# A minibinder for a Leptospira AraC family regulator

The target, an AraC family transcriptional regulator from Leptospira (possibly a single domain of it): MNLADHSFTNAIRRFCGNLLPQTLNLDKEDSFKDVPPPDPAQNEIYLKVLRNVDFENVEFRINEFLSKKGFKDEELRLLDFAAELGLSLHQASYYLNKNLKTTFTDFMNFNRLEEAKRLIFENGKKFNLLEICYASGFNSLATFHRACRKFAKCTPKELRFEIIERKNEIRSISGYKNEI

The starting binder, 70 residues long: SHVHLSFNQAMEVLRMERDFAEDNPGSRAGRLVADFIDRARAAMREGGRKGFRRFMNNNLLDLLDRIDAL

The predicted pose of the binder on its target:
């Protein structure tokens, strides 16, 4: 209907014109994906890298980063993450490896996978898997597939099927009734 | 001639478009929006996040103008 059409186009125009904070980071270069973890047998390197690190503050800043879903930024580099923690590049790489037993890439992709699960639960089939992949912060379907295999032991299609099936079971058990 | 949507803003527009197309499947406007969604998804498959953003920023206003002209 013409009124519904104009309401729709006006809503889109208002969204585009009134609320556009422009944050175009088109020229960021990928400096690093991961820094190789230090060899644990090299105690002199450990002492130099972690001198003056306040681990309690690092843990607090990691929790703040997770709370604001910083992992959804697909352009976030290890250097940017290190700065958020108040660490140098090598300190952040070492902290992730030694204290969290992970790499920057795995840390980010695990949390992006958890976000993908939430987006699937909230949106059901409204978005396809490529849209879920990018909205959760993955740079490619290949990386999304690898994260699903590594951390969830399934494919993205299987992951979505399982989440939607559990959502439907919860609604049925709770007596929650929606008209579709 | 363009809008300047971030990726997440472009995804929100896509969601609004999908809702409209689902609510108006037989209308001329609904068919225009459905075709636009298909093209936006193709741009995402071919050019990733940047391809999708570019498509949305370059083509959204033309879609709205076409609907308003119906």
């Amino acid at each position: 209907m013409n009124l519904a059409d104009h309401s729709f186009t006006n809503a889109i125009r208002r969204f585009c014109g009134n609320l556009l904070p422009q944050t175009l980071n088109l020229d960021k270069e990928d400096s690093f994906k991961d820094v190789p973890p230090p060899d644990p047998a090299q105690n002199e390197i450990y002492l130099k890298v972690l001198r003056n690190v306040d681990f309690e503050n690092v843990e607090f800043r990691i929790n703040e980063f997770l709370s604001k879903k910083g992992f959804k930024d697909e352009e976030l580099r290890l250097l940017d993450f290190a700065a958020e923690l108040g660490l140098s590049l090598h300190q952040a790489s070492y902290y992730l490896n030694k204290n969290l037993k992970t790499t920057f890439t795995d840390f980010m992709n695990f949390n992006r996978l958890e976000e993908a699960k939430r987006l699937i639960f909230e949106n059901g089939k409204k978005f396809n898997l490529l849209e879920i992949c990018y909205a959760s912060g993955f740079n490619s379907l290949a990386t999304f597939h690898r994260a699903c295999r590594k951390f969830a032991k399934c494919t993205p299609k299987e992951l979505r099927f399982e989440i939607i099936e559990r959502k439907n079971e919860i609604r049925s058990i709770s007596g929650y009734k929606n008209e579709i | 001639s363009h809008v300047h949507l971030s990726f997440n803003q472009a995804m929100e527009v896509l969601r609004m478009e999908r809702d409209f197309a689902e609510d108006n499947p037989g209308s001329r406007a609904g068919r225009l929006v459905a075709d636009f969604i298909d093209r936006a998804r193709a741009a995402m498959r071919e050019g990733g996040r940047k391809g999708f953003r570019r498509f949305m920023n370059n083509n959204l206003l033309d879609l709205l103008d076409r609907i308003d002209a119906l």

The site includes a helical stretch of the target from Phe8 to Cys16, helices and loops between Glu122 and Asn139, and nearby residues such as Leu19 and Glu74. All structures and binding effects here are inferred by computation, not observed in experiments.

Each variant is compared with the parent, the best design up to that point. Residues belong to the binder unless marked as the target's.

## Helix 1 and a connecting loop

What happens with alanine in place of both Met16 in helix 1 and Gly48 in a loop? The variant comes out behind in the prediction. Neither it nor the starting design has a reliably modelled position on the target, so contacts cannot explain the difference.

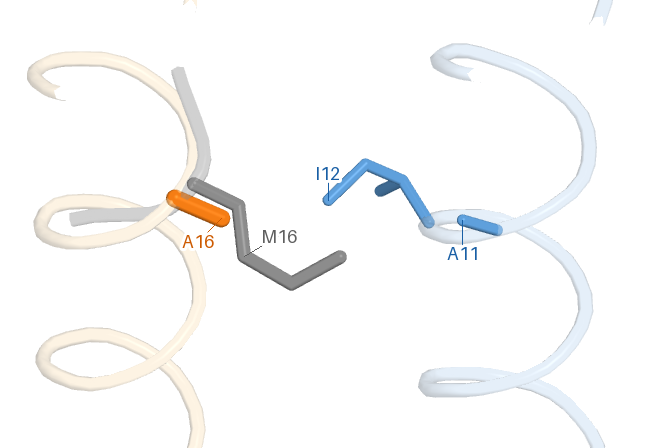
Alanine in place of Met16 near target Ala11 and Ile12, with the old side chain gray, the new one orange and target residues blue. In every panel, a dashed line is a polar contact in that particular model; the text follows the consensus of the predictions, so the two can differ.

How does helix 1 fare with lysine in place of Glu12, phenylalanine in place of Leu14 and isoleucine in place of Arg18? The predicted gain is large, and this variant becomes the parent. A defined binding arrangement appears: Lys12 lies against target Phe15, Phe14 against target Phe127 and Glu131, and Ile18 against target Lys126 and Phe127. Nonpolar surface around target Phe127 plausibly helps, though no substitution can be credited alone.

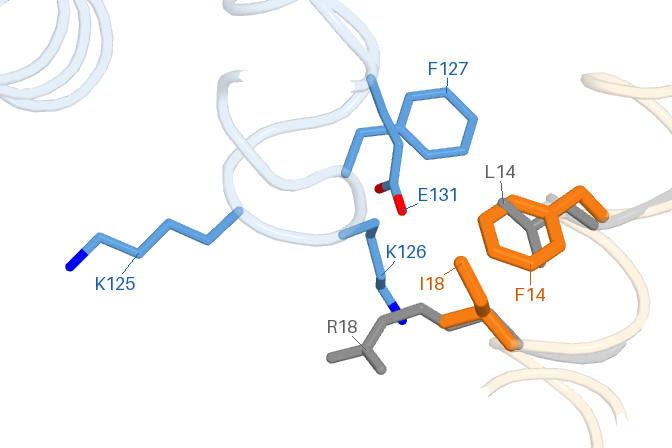
Isoleucine in place of Arg18 and phenylalanine in place of Leu14, beside target Lys126, Phe127 and Glu131.

## Around target Phe8, Ile12 and Glu131

Does isoleucine in place of Leu64, in helix 3, matter? The prediction is essentially unchanged, and the parent stays. Both side chains rest on target Thr9, Ile12 and Arg13, suggesting that either branching pattern fits.

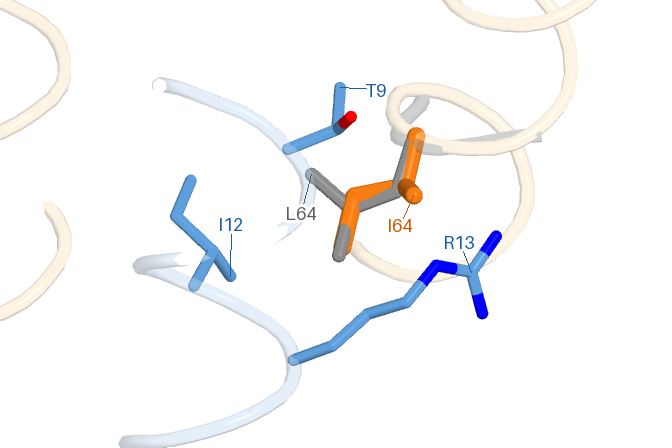
Isoleucine in place of Leu64, with target Thr9, Ile12 and Arg13.

What about leucine in place of Ser6, alanine in place of Val33 and leucine in place of Arg41? The variant is expected to be a much weaker binder and has no dependable placement. In the parent, loop residue Ser6 only grazes target Gln22, while Val33 in helix 2 touches target Phe8. Arg41, also in helix 2, forms a salt bridge with target Glu131 and a hydrogen bond to the backbone of target Lys126. Leucine's side chain can make neither, a possible cause of the loss.

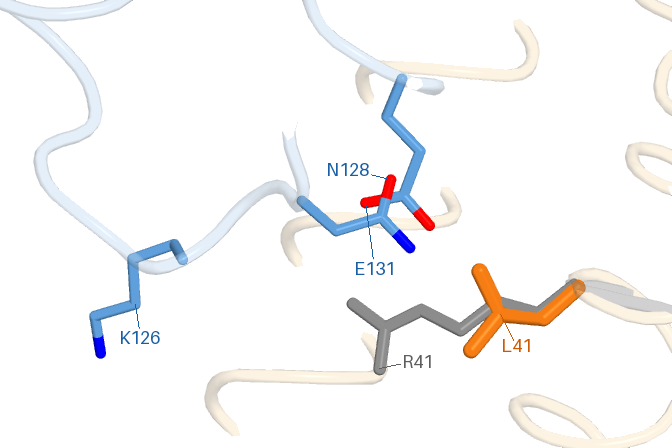
Leucine in place of Arg41 near target Lys126, Asn128 and Glu131, with the variant overlaid on the parent's pose.

Next, what follows from leucine in place of Phe20, alanine in place of Arg41 and glutamate in place of Asp65? The calculation strongly disfavors this variant, which also lacks a reliable placement. Arg41's polar links are again unavailable. But helix 1 also gives up a ring that meets target Phe8, and the helix 3 acid that pairs with target Arg13 grows longer, so the cause remains uncertain.

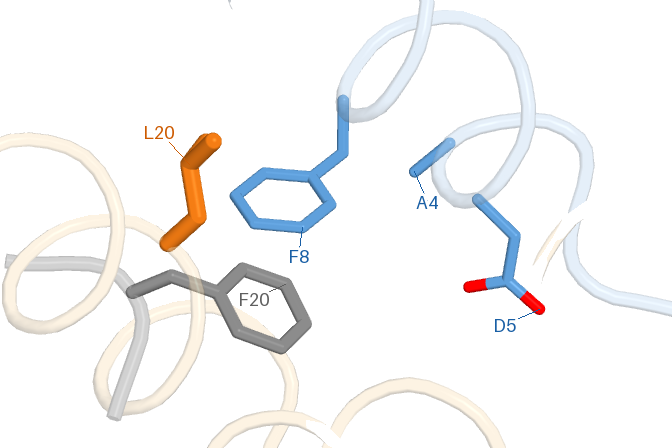
Leucine in place of Phe20, near target Ala4, Asp5 and Phe8.

What does leucine in place of Glu17 do in helix 1? It is expected to enhance affinity and is carried forward. The glutamate only brushes target Phe8 and Ile12, whereas leucine settles against that Phe8 ring. Removing a charge from a nonpolar patch probably helps, even though Val33 and Ile67 lose their own contacts with the ring.

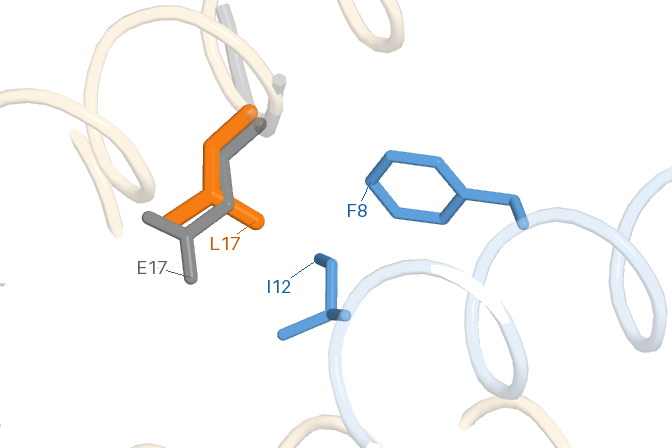
Leucine in place of Glu17, beside target Phe8 and Ile12.

How does the design respond to threonine in place of Val3, leucine in place of Arg41 and arginine in place of Lys50? A large predicted loss results, and the binder shifts. Thr3 retains little of valine's loop contact with target Cys16, Leu41 finds no stable partner, and position 50 in helix 3 remains unengaged. Phe7 and Met11 also lose packing against the target. Every variant lacking Arg41 fares badly, which suggests it is an anchor, though it is never changed alone.

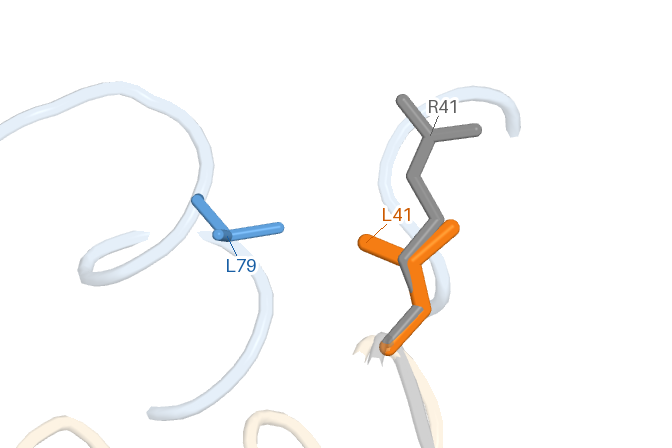
Leucine in place of Arg41 near target Leu79, with the parent overlaid on the variant's pose.

## Along the three helices

Is anything changed by glutamate in place of Asp23? The two designs are about level in the prediction, so the parent is retained. Neither acid at this helix 1 position makes lasting contact with the target.

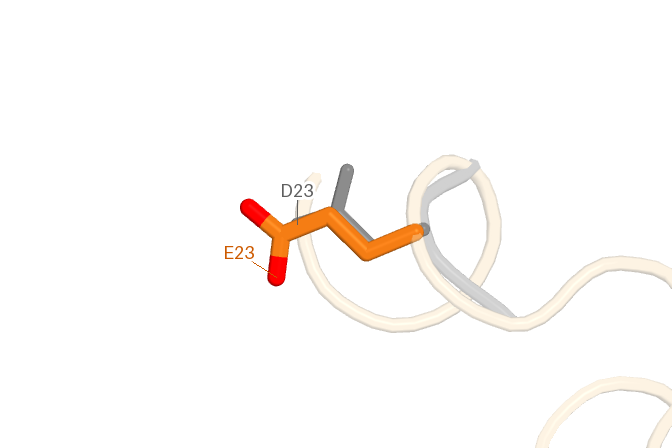
Glutamate in place of Asp23, with no target residue close enough to draw.

What is the effect of methionine in place of Leu5, phenylalanine in place of Met44 and methionine in place of Arg49? They are expected to reduce affinity sharply, and the binder sits differently. Loop position 5 still touches target Leu19, but the other two disengage. In the parent, Met44 in helix 2 fits against target Leu130, Glu131 and Tyr134. Arg49 in helix 3 pairs with target Glu74 and donates hydrogen bonds to the backbone of target Tyr134 and Phe138. Methionine cannot supply that chemistry, and a rigid ring may fit poorly at 44.

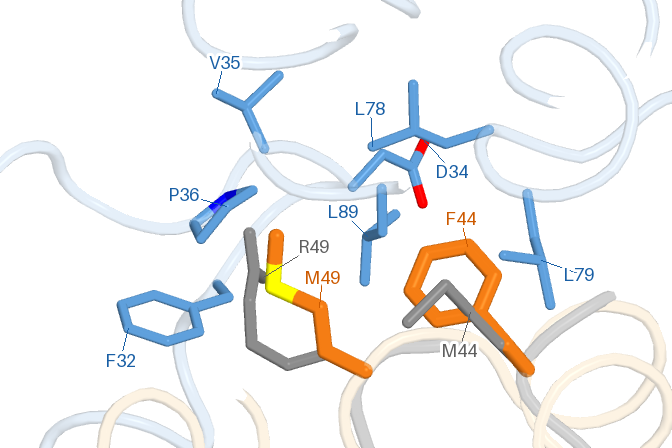
Methionine in place of Arg49 and phenylalanine in place of Met44 near target Phe32, Leu78 and Leu79, with the parent overlaid on the variant's pose.

How do isoleucine in place of Leu17 and valine in place of Met44 compare? The variant comes out far behind in the prediction, with no trustworthy placement. Both new side chains branch close to the backbone, which suits helices less well. Valine may also be too short to reach Met44's partners, and isoleucine may meet target Phe8 differently.

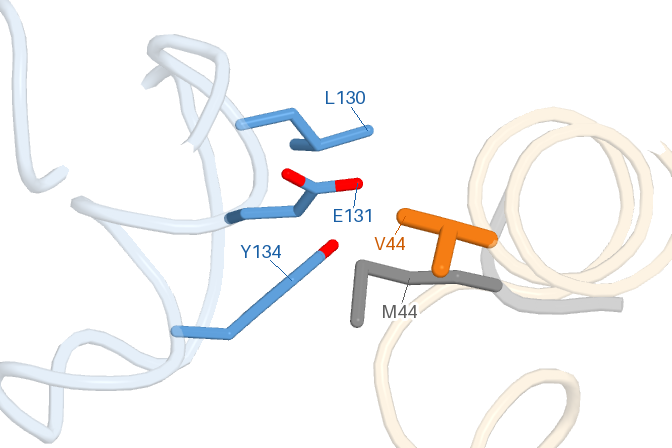
Valine in place of Met44, near target Leu130, Glu131 and Tyr134.

What comes of isoleucine in place of Met11 and histidine in place of Arg49? The variant is expected to be a far weaker binder. It shifts, and neither new residue holds a contact. Met11's helix 1 packing against target Phe127 and Glu131 disappears, as does Arg49's network, and Leu5, Phe7 and Phe14 lose contacts too. Both replacements may lack reach, and histidine is usually uncharged.

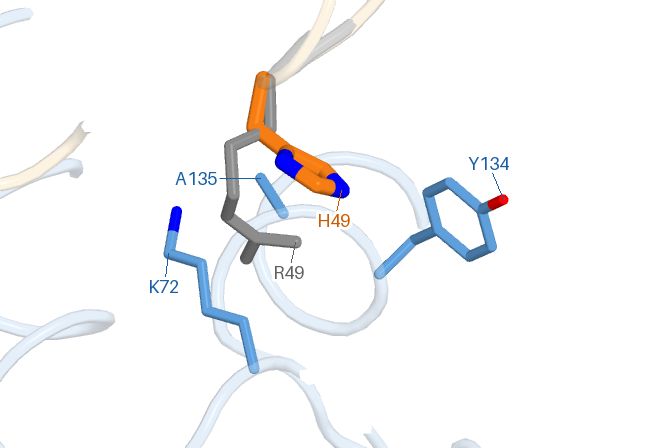
Histidine in place of Arg49 near target Lys72, Tyr134 and Ala135, with the parent overlaid on the variant's pose.

And aspartate in place of Gln9, valine in place of Phe20 and tyrosine in place of Arg49? The predicted loss is large. Asp9 in helix 1 still meets target Phe15 and Leu19, but brings a charge to their nonpolar surface. Val20 touches target Leu3 and Phe8. Tyr49 keeps the packing against target Glu74 and Tyr134 and hydrogen-bonds to target Glu75, yet loses the salt bridge and backbone bonds. All three replacements of Arg49 lack those links, suggesting that they matter, although other substitutions always accompany them.

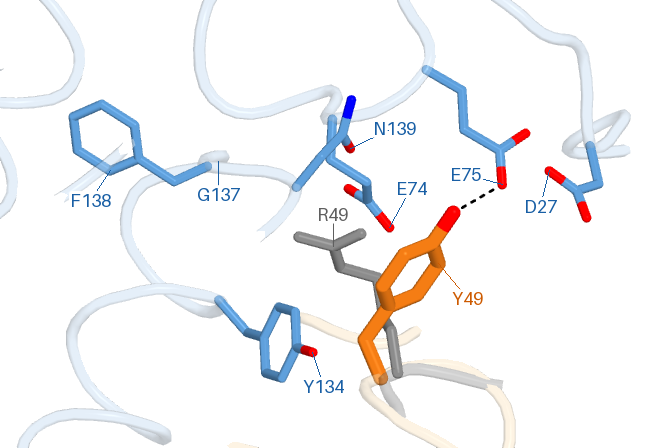
Tyrosine in place of Arg49, among target Glu74, Glu75, Tyr134 and Phe138.

What results from tyrosine in place of Phe55 and glycine in place of Asp68? The calculation favors this variant, which becomes the parent. Position 55 in helix 3 has no persistent target contact either way. Loop residue Gly68 only skims target Met1, giving up aspartate's hydrogen bonds to target His6 and Thr9 and its salt bridge with target Arg13. Arg49 gains a bond to the backbone of target Gly137, while Val3, Val13 and Leu60 each lose a contact. These contacts do not readily explain the gain.

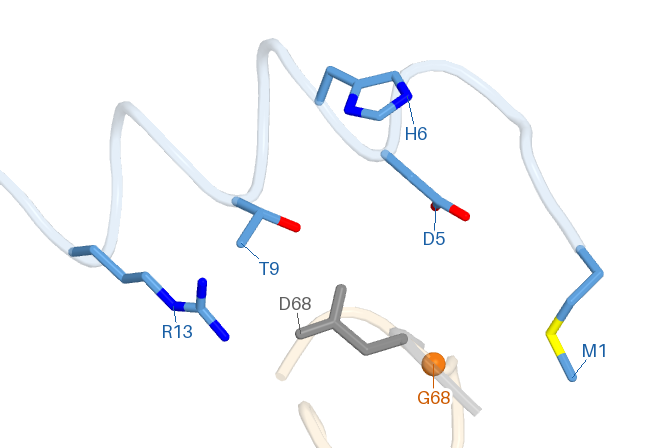
Glycine in place of Asp68, near target Met1, His6, Thr9 and Arg13.

## Beside target Lys126 and Phe127

How does the binder fare with histidine in place of Phe14, tryptophan in place of Arg15 and leucine in place of Arg45? Affinity is expected to fall substantially. His14 trades packing on target Phe127 and Glu131 for a hydrogen bond to the latter. Trp15 lies against target Leu119, Phe127 and Ala135 but loses arginine's hydrogen bond to target Asn123. Position 45 in helix 2 remains at the fringe of target Leu130. Phe7 and Met11 also lose contacts, so disrupted helix 1 packing is a plausible cause.

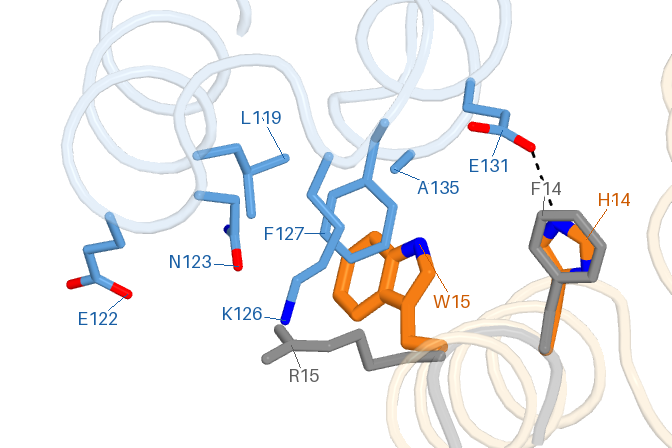
Tryptophan in place of Arg15 and histidine in place of Phe14, near target Asn123, Phe127 and Glu131.

What does asparagine in place of Asp19 do in helix 1? It gives a predicted loss. The salt bridge with target Lys126 becomes a neutral hydrogen bond, and Arg15 no longer touches that lysine. Since the two side chains are similar in size, the missing charge is the likely reason.

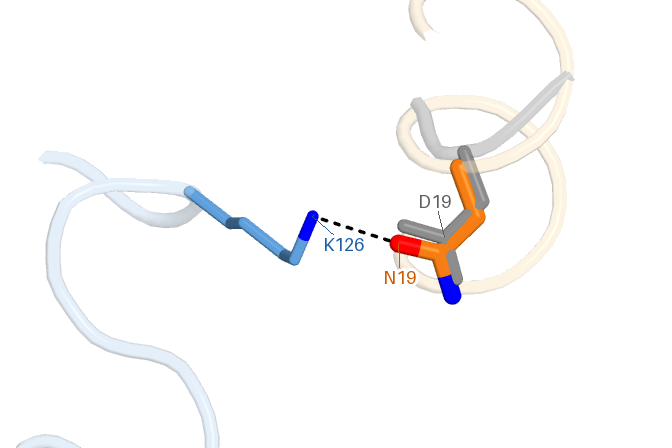
Asparagine in place of Asp19, beside target Lys126.

Does aspartate in place of Glu22, a turn further along, make a difference? Expected affinity is about the same, and the parent stands. The shorter acid still pairs with target Lys126, so either length appears to serve. Arg15 no longer sits close to that lysine's like charge, with no evident benefit.

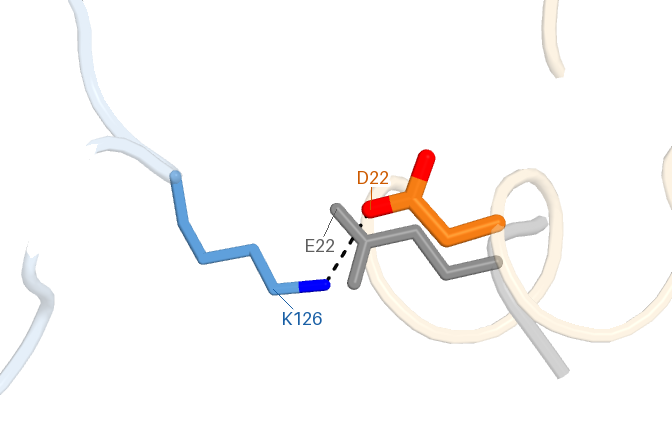
Aspartate in place of Glu22, beside target Lys126.

## What the target wants

The best design carries Lys12, Phe14, Leu17, Ile18, Tyr55 and Gly68. It comes out far ahead of the start in the prediction, with a confidently modelled interface.

Its sequence: SHVHLSFNQAMKVFRMLIDFAEDNPGSRAGRLVADFIDRARAAMREGGRKGFRRYMNNNLLDLLDRIGAL

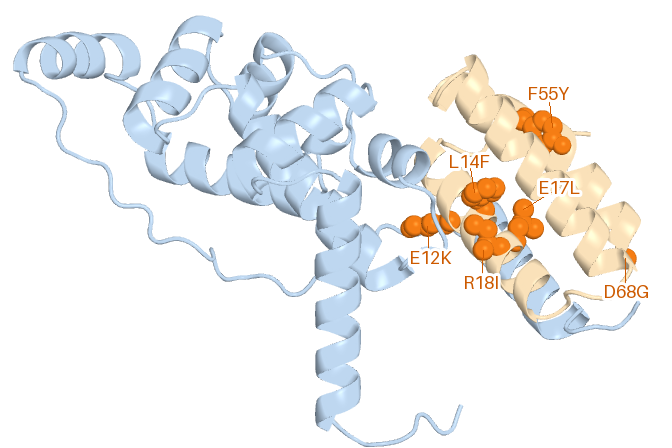
The final complex, with the target pale blue, the binder pale orange and side chains that differ from the start as orange spheres.

The predictions favor a helix 1 that covers two nonpolar patches. Met11, Phe14 and Ile18 gather around target Phe127, with Phe7 on target Tyr134 nearby. Met16, Leu17 and Phe20 cover the patch formed by target Phe8, Ile12 and Phe15, supported by leucine or isoleucine at 64. Leucine over glutamate at 17 is the one gain traced to a single substitution.

Around this packing, the predictions favor complementary charges: an acid at 19 for target Lys126, with either acid tolerated at 22. Evidence from combined substitutions also supports keeping Arg41 for target Glu131, Arg49 for target Glu74 and nearby backbone oxygens, and flexible Met44 against target Leu130 and Tyr134.

The calculations argue against neutralizing Asp19 and, less conclusively, against replacing either of those arginines, putting branched residues at 11 or 44, or losing the phenylalanines at 14 and 20.